The binder covered a largely nonpolar surface on a nuclear transport factor 2 family protein from Leeia, formed by one face of a helix and the neighboring strands and loops. It was a nanobody (VHH) of 115 residues, numbered here sequentially along the chain rather than by an antibody scheme. All structures and binding outcomes described here were computed, not measured.

Target sequence: MLDTAASPQDIEDAFYHALEHRDLSALTALWADDERAYCILPLGQRLNGLQEIMTGWELLFGQSPDLHIHLHQRTMVQDGQLAVHSVVQLVQVMSQGEQRHWITATNVFLHTERGWRLLAHHASPSVAEPDSSLVLH

Starting binder: QVQLQESGGGLVQAGGSLRLSCAVSGISIAIALAYWYRQAPGKQRELVAIIEFNGSTEYADSAKGRFTISRDNTKNTVYLQMDNLKPEDTAVYYCNAAFWIEQYWGQGTQVTVSS

In silico complex, binder last:
Amino acid sequence: MLDTAASPQDIEDAFYHALEHRDLSALTALWADDERAYCILPLGQRLNGLQEIMTGWELLFGQSPDLHIHLHQRTMVQDGQLAVHSVVQLVQVMSQGEQRHWITATNVFLHTERGWRLLAHHASPSVAEPDSSLVLH
Amino acid sequence: QVQLQESGGGLVQAGGSLRLSCAVSGISIAIALAYWYRQAPGKQRELVAIIEFNGSTEYADSAKGRFTISRDNTKNTVYLQMDNLKPEDTAVYYCNAAFWIEQYWGQGTQVTVSS
């Protein structure tokens, strides 16, 4: 699955698939082994470097409810060894009835000797609608 | 079920010390942002201290130099050490944990500082 020909979008899709399935092994393979890597979770928790990133996701996977993630409004910019994507994530949390979170994210990819890999994931909750009881079509 | 239970409040004389504890169950605080807030009668709830995943801390001006937030990941507990207490520190103190996309609140513990 993760060959050197995989695009940034392929890596991004695999990232969200790993999150939904709580697949730590798959998630680990998607990150660049680069000291500059970081992950910022929706409520501001910052994980710096691969070790903190993987430890953090391991803890989250061990305690997260079942969830589904749908991506919207993906924009993509690529220049040289870097790609930057912007997405809107609809995160549906299934363990407490239907709870929905709109989370914006910027995902940064670096072209490594192993192909494209995540360098950064920065998520933030949407602040657009104070009455966030939106019903999706 | 996620629960946050504060303890360690009580009555103390000005200049004294208290250590508040926030025992967390149902989630690991190792990946959480943890906060202490307080609310005095008739006032808005105000932030007192923050501790981040990496151990970084920040304090409200009113708490700097007197209060210390810390955590013990093996006990899954967040602490607020309060030294040199003043009557204006009298409030209900609440802990809050932000875990991924959810926030959780405790029920609060009363701190009363007599002159």
């Amino acid at each position: 699955m993760l060959d050197t020909a995989a695009s940034p979008q392929d890596i991004e899709d695999a990232f969200y698939h790993a999150l939904e399935h709580r697949d730590l092994s798959a998630l680990t393979a998607l990150w660049a082994d680069d000291e500059r890597a970081y992950c910022i979770l929706p409520l501001g928790q910052r994980l710096n470097g691969l070790q903190e990133i993987m430890t953090g996701w391991e803890l989250l996977f061990g305690q997260s409810p079942d969830l589904h993630i749908h991506l919207h409004q993906r924009t993509m910019v690529q220049d040289g060894q870097l790609a930057v994507h912007s997405v809107v994530q609809l995160v549906q949390v299934m363990s407490q009835g239907e709870q929905r979170h709109w989370i914006t994210a910027t995902n940064v990819f670096l072209h490594t000797e192993r192909g494209w890999r995540l360098l950064a994931h920065h998520a933030s909750p949407s602040v657009a609608e104070p009455d966030s009881s939106l019903v999706l079509h | 079920q996620v629960q946050l239970q504060e303890s360690g409040g009580g009555l103390v004389q000005a200049g004294g010390s208290l250590r508040l504890s926030c025992a967390v169950s149902g989630i690991s605080i190792a990946i959480a942002l943890a906060y202490w807030y307080r609310q005095a009668p008739g006032k808005q709830r105000e932030l007192v201290a923050i501790i981040e995943f990496n151990g970084s801390t920040e304090y409200a001006d009113s708490a700097k130099g007197r209060f210390t937030i810390s955590r013990d990941n093996t006990k899954n507990t967040v602490y607020l050490q309060m030294d040199n207490l003043k009557p204006e520190d009298t409030a209900v103190y609440y802990c809050n944990a932000a875990f991924w996309i959810e926030q959780y609140w405790g029920q609060g513990t009363q701190v009363t500082v007599s002159s």

Each step mutated the parent sequence, meaning the best design up to that point, and was compared with it.

## Step 1: I31L

I31L, when placed in the parent sequence, was predicted to be unfavorable to binding. In CDR1, I31 packed against target L41, G56, L59 and L60. Leucine kept these partners and added a backbone hydrogen bond to target Q45, so the contacts did not explain the loss. The parent was kept.

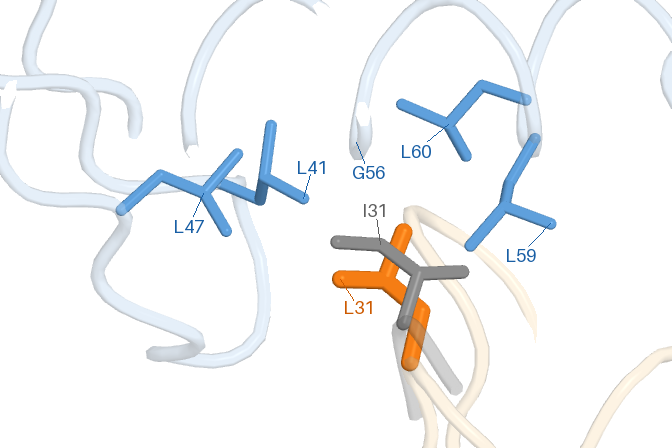
I31L near target L41, G56, L59 and L60, with the old side chain gray, the new one orange and target residues blue. Dashes in these pictures mark polar contacts in a single prediction; the text goes by what most predictions agree on, which may be fewer bonds.

## Step 2: S28R+I31V

Against the target, S28R+I31V made for a worse predicted binder and was dropped. The backbone of S28 in CDR1 had hydrogen-bonded to target Q63, whereas arginine only grazed target L59. The shorter valine kept just L59 of isoleucine's partners. A less well filled hydrophobic patch may have contributed, but neither mutation was tested alone.

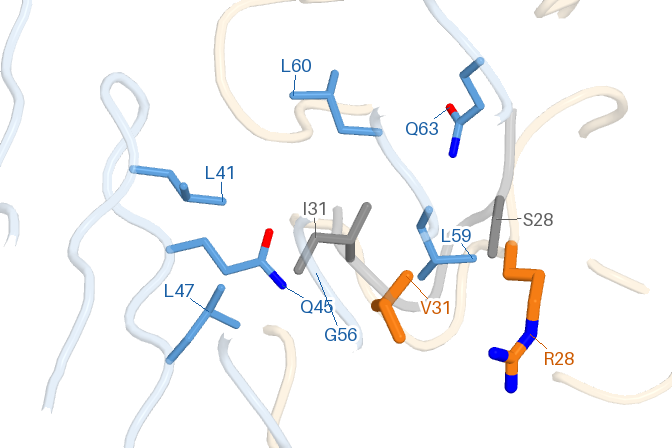
S28R+I31V beside target L41, G56, L59, L60 and Q63.

## Step 3: I31Y

The I31Y variant was modelled to engage the target less strongly than the parent did and was set aside. Tyrosine lay against target L59 and Q63, giving up L41, G56 and L60. Its large ring probably could not fit where isoleucine had sat.

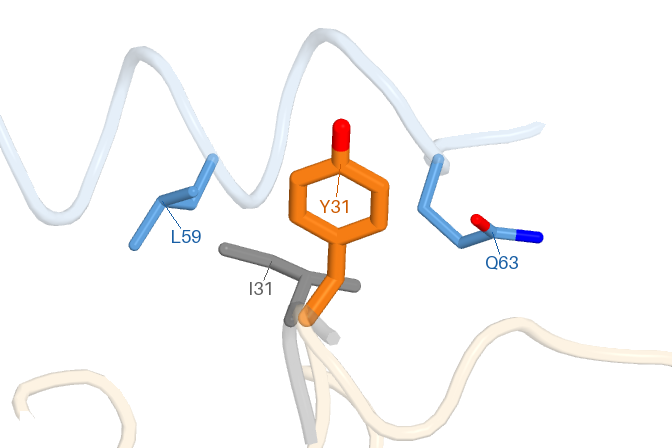
I31Y near target L59 and Q63, with the old binder laid onto the new pose.

## Step 4: A98G

A98G appeared inconsequential for predicted binding, and the parent stayed. A98 in CDR3 rested on target L43 and made a backbone hydrogen bond to target Q45. Glycine hardly reached either, but binder L33 picked up L43, perhaps compensating for the missing methyl group.

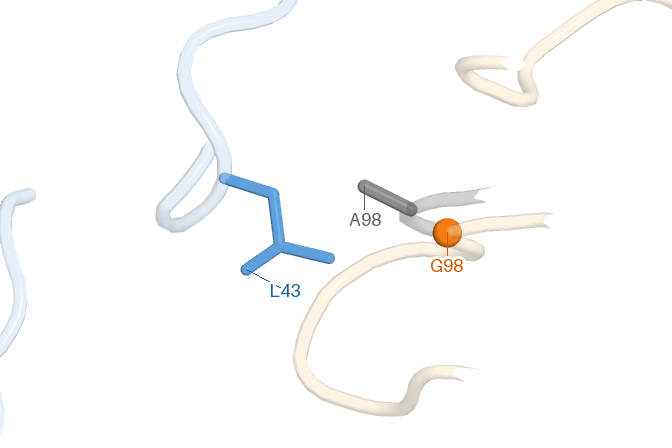
A98G next to target L43.

## Step 5: A98M

A98M made for a far worse binder in the prediction and was discarded. Methionine still touched target L43, but the hydrogen bond to target Q45 disappeared, as did the backbone-to-backbone bond between binder W100 and L43. The longer side chain probably pushed CDR3 away from the target's backbone.

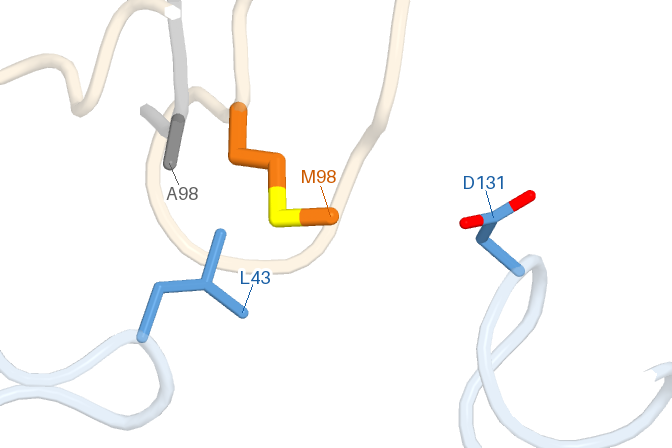
A98M with target L43 and D131.

## Step 6: A32G

The A32G variant was expected to bind less strongly than the parent and was not kept. Both residues at this CDR1 position only brushed target Q45, so the contacts offered no explanation. Glycine may have made the loop too flexible.

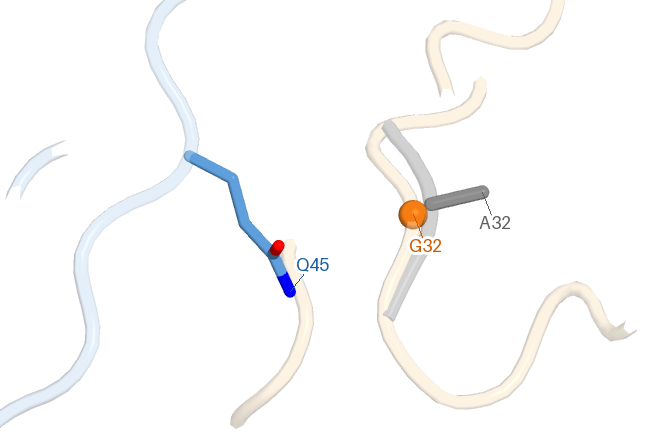
A32G beside target Q45.

## Step 7: F99L

Placed in the parent sequence, F99L seemed to make little difference to computed binding, and phenylalanine was retained. Leucine packed against the same target residues, L60 and Q63, suggesting that this CDR3 contact did not require an aromatic ring.

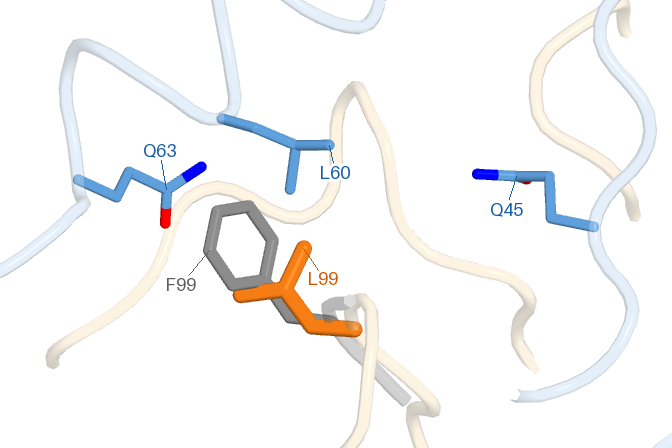
F99L near target Q45, L60 and Q63.

## Step 8: A98Q

A98Q gave a far worse predicted binder and was rejected. No reliable pose emerged, so glutamine's contacts could not be read. Like methionine, it was probably too long for the space alanine occupied against target L43.

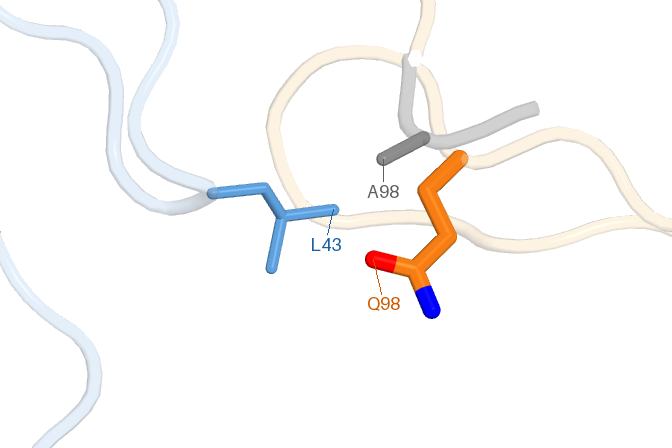
A98Q next to target L43.

## Step 9: F99W

The F99W variant was predicted to engage the target more strongly than the parent did, and it became the new parent sequence. Tryptophan kept target L60 and Q63 and extended to S64, while binder W100 gained contact with target W57. The larger ring probably covered more of the surface where the helix ends.

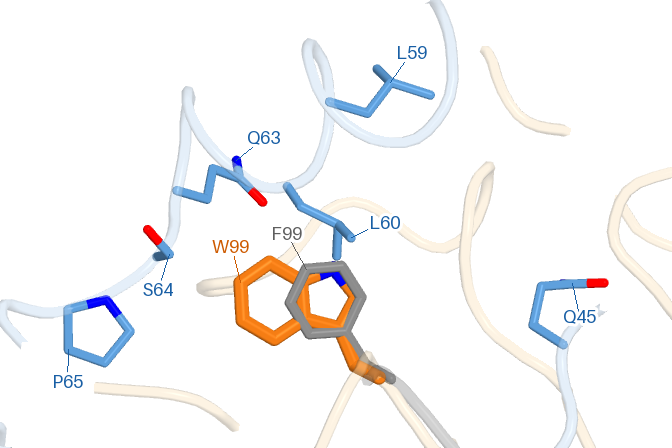
F99W among target L59, L60, Q63, S64 and P65.

## Step 10: S28T+L33G

S28T+L33G appeared highly unfavorable to modelled binding and was not carried forward. Threonine kept the backbone hydrogen bond to target Q63 and added another. In CDR1, L33 had lain across target G44 and Q45, but glycine scarcely met Q45, and binder I31 and F53 also lost some packing. Removing leucine's bulk was a plausible cause, though it was not tested alone.

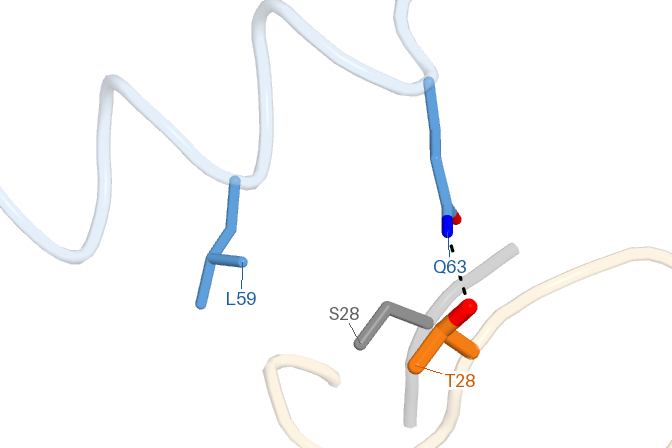
S28T beside target L59 and Q63.

## Step 11: A98F+E102Y

Against the target, A98F+E102Y made for a far worse computed binder, leaving the parent in place. A98 had touched target L43, and E102 in CDR3 had hydrogen-bonded to target H101, but the variant had no dependable pose. Crowding at position 98 would fit the earlier steps, although tyrosine could also have contributed.

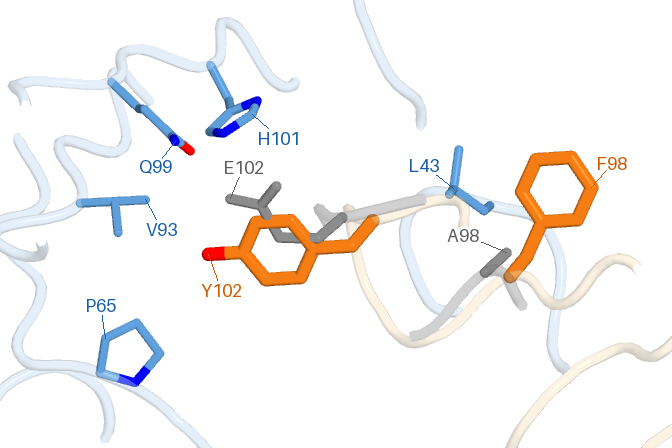
A98F+E102Y near target L43, V93, Q99 and H101.

## Step 12: S28H

The S28H variant was modelled to bind more strongly than the parent and replaced it. Histidine traded the backbone hydrogen bond to target Q63 for packing against L59 and Q63, a pair of nonpolar and polar residues that may suit its flat, partly polar ring. Binder F53, W99 and I101 also gained contacts, while E102 lost its bond to target H101.

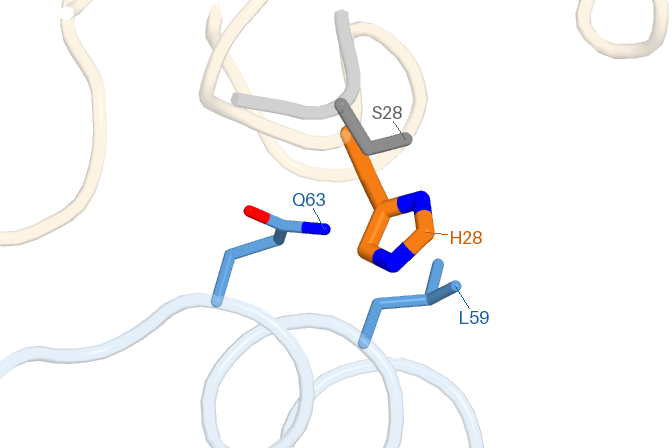
S28H against target L59 and Q63.

## Step 13: H28R+W99L

H28R+W99L seemed very unfavorable to predicted binding and was dropped. Arginine packed on target Q63 and made a backbone hydrogen bond to it, but left L59. Of tryptophan's target partners, L60, Q63, S64 and P65, leucine kept only L60. Each mutation removed a ring that had helped earlier, and their effects could not be separated.

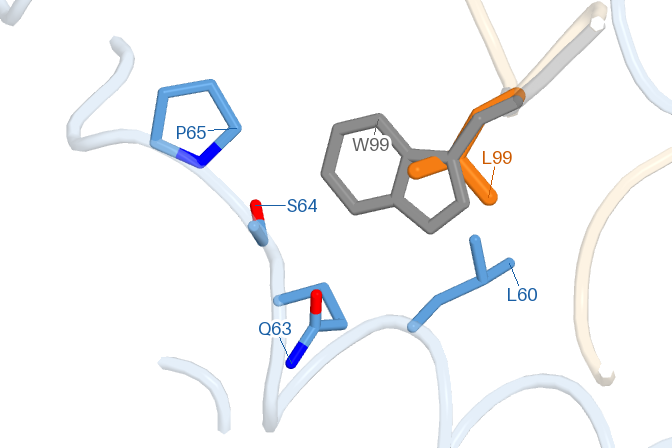
W99L near target L60, Q63, S64 and P65.

## Step 14: E52R+I101F

E52R+I101F made for a better predicted binder and became the parent sequence. Binder position 52, in CDR2, only skimmed target Q45 with either residue. In CDR3, phenylalanine kept isoleucine's contacts with target H101 and I103 and exchanged P42 and V91 for L67 and V93. Binder E102 also regained its bond to H101. The ring may have filled this mostly hydrophobic site better, but a contribution from the charge reversal could not be excluded.

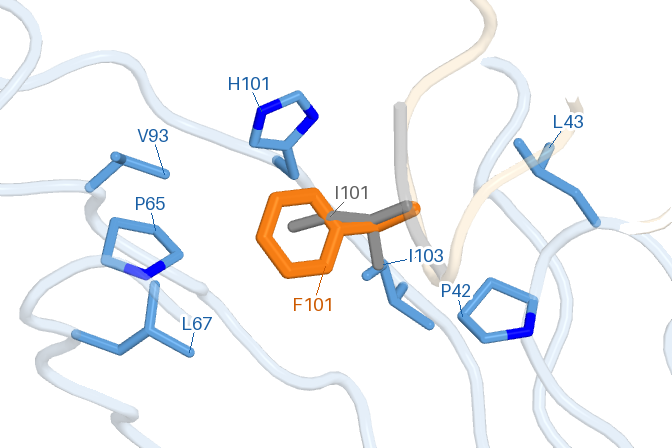
I101F among target P42, L67, V93, H101 and I103.

## Step 15: F53R+E102N

The F53R+E102N variant was computed to engage the target far less strongly than the parent did and was discarded. F53 in CDR2 had spread over target Q45, L47, E52, T55 and G56. Arginine formed a salt bridge with target E52 but otherwise packed only on L47. Asparagine lost glutamate's hydrogen bond and packing with target H101. Either loss could have mattered, and the salt bridge did not rescue the pair.

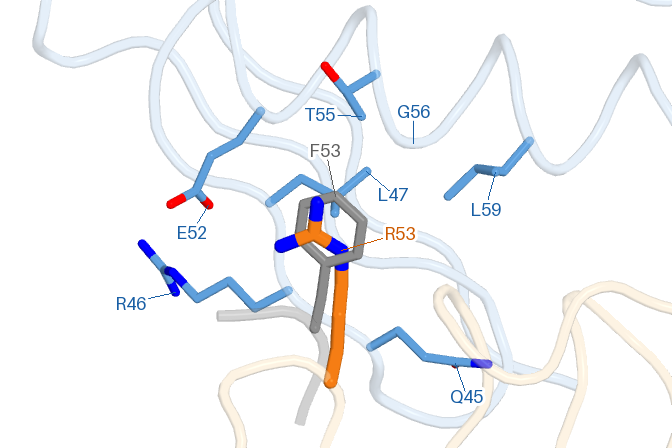
F53R beside target Q45, L47, E52, T55 and G56.

## Step 16: F101H

F101H, when placed in the parent sequence, was predicted to be highly unfavorable to binding and was not kept. Phenylalanine had nestled against target L67, V93, H101 and I103, whereas the histidine variant could not be placed with confidence. Since isoleucine had also been accommodated, the site probably needed a nonpolar side chain more than a ring.

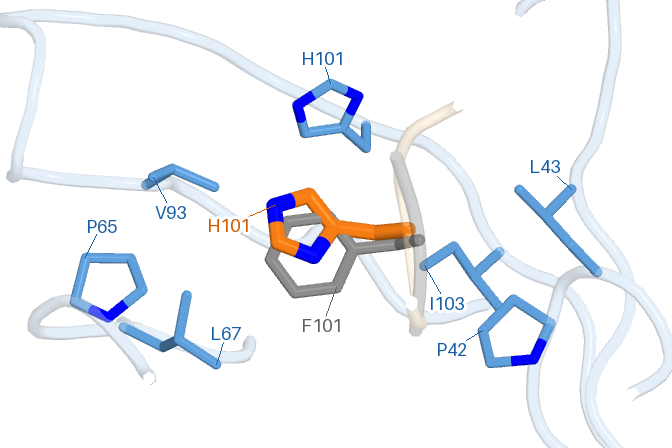
F101H near target L67, V93, H101 and I103.

## Final design

The best design came from step 14 and carried S28H+E52R+F99W+I101F. Its interface was modelled with confidence, and its predicted binding was far better than that of the starting binder.

Final binder: QVQLQESGGGLVQAGGSLRLSCAVSGIHIAIALAYWYRQAPGKQRELVAIIRFNGSTEYADSAKGRFTISRDNTKNTVYLQMDNLKPEDTAVYYCNAAWWFEQYWGQGTQVTVSS

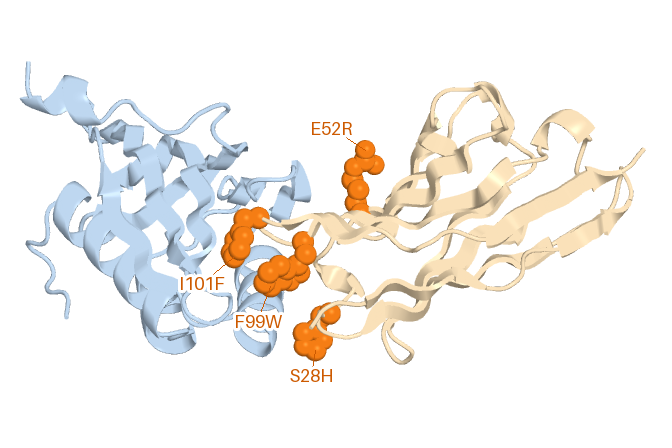
The whole final complex, with the target pale blue, the binder pale orange and the side chains that differ from the start as orange spheres.

## What the target wants

The predictions favored broad, mostly hydrophobic packing anchored by backbone hydrogen bonds to target L43 and Q45. Along the target's helix, they preferred isoleucine at binder position 31, histidine at 28 and tryptophan at 99. Binder W100, never mutated, packed on target P42, W57, L60 and L67 and bonded to the backbone of L43. Position 101 suited a nonpolar residue, with phenylalanine in the best design. Binder L33, F53 and E102 completed the interface and looked worth keeping, although each was changed only alongside another mutation.

The predictions argued against anything larger than alanine at binder position 98, leucine or tyrosine at 31, glycine at 32 and histidine at 101. An added hydrogen bond or salt bridge was no guarantee of better predicted binding, especially when packing was lost with it.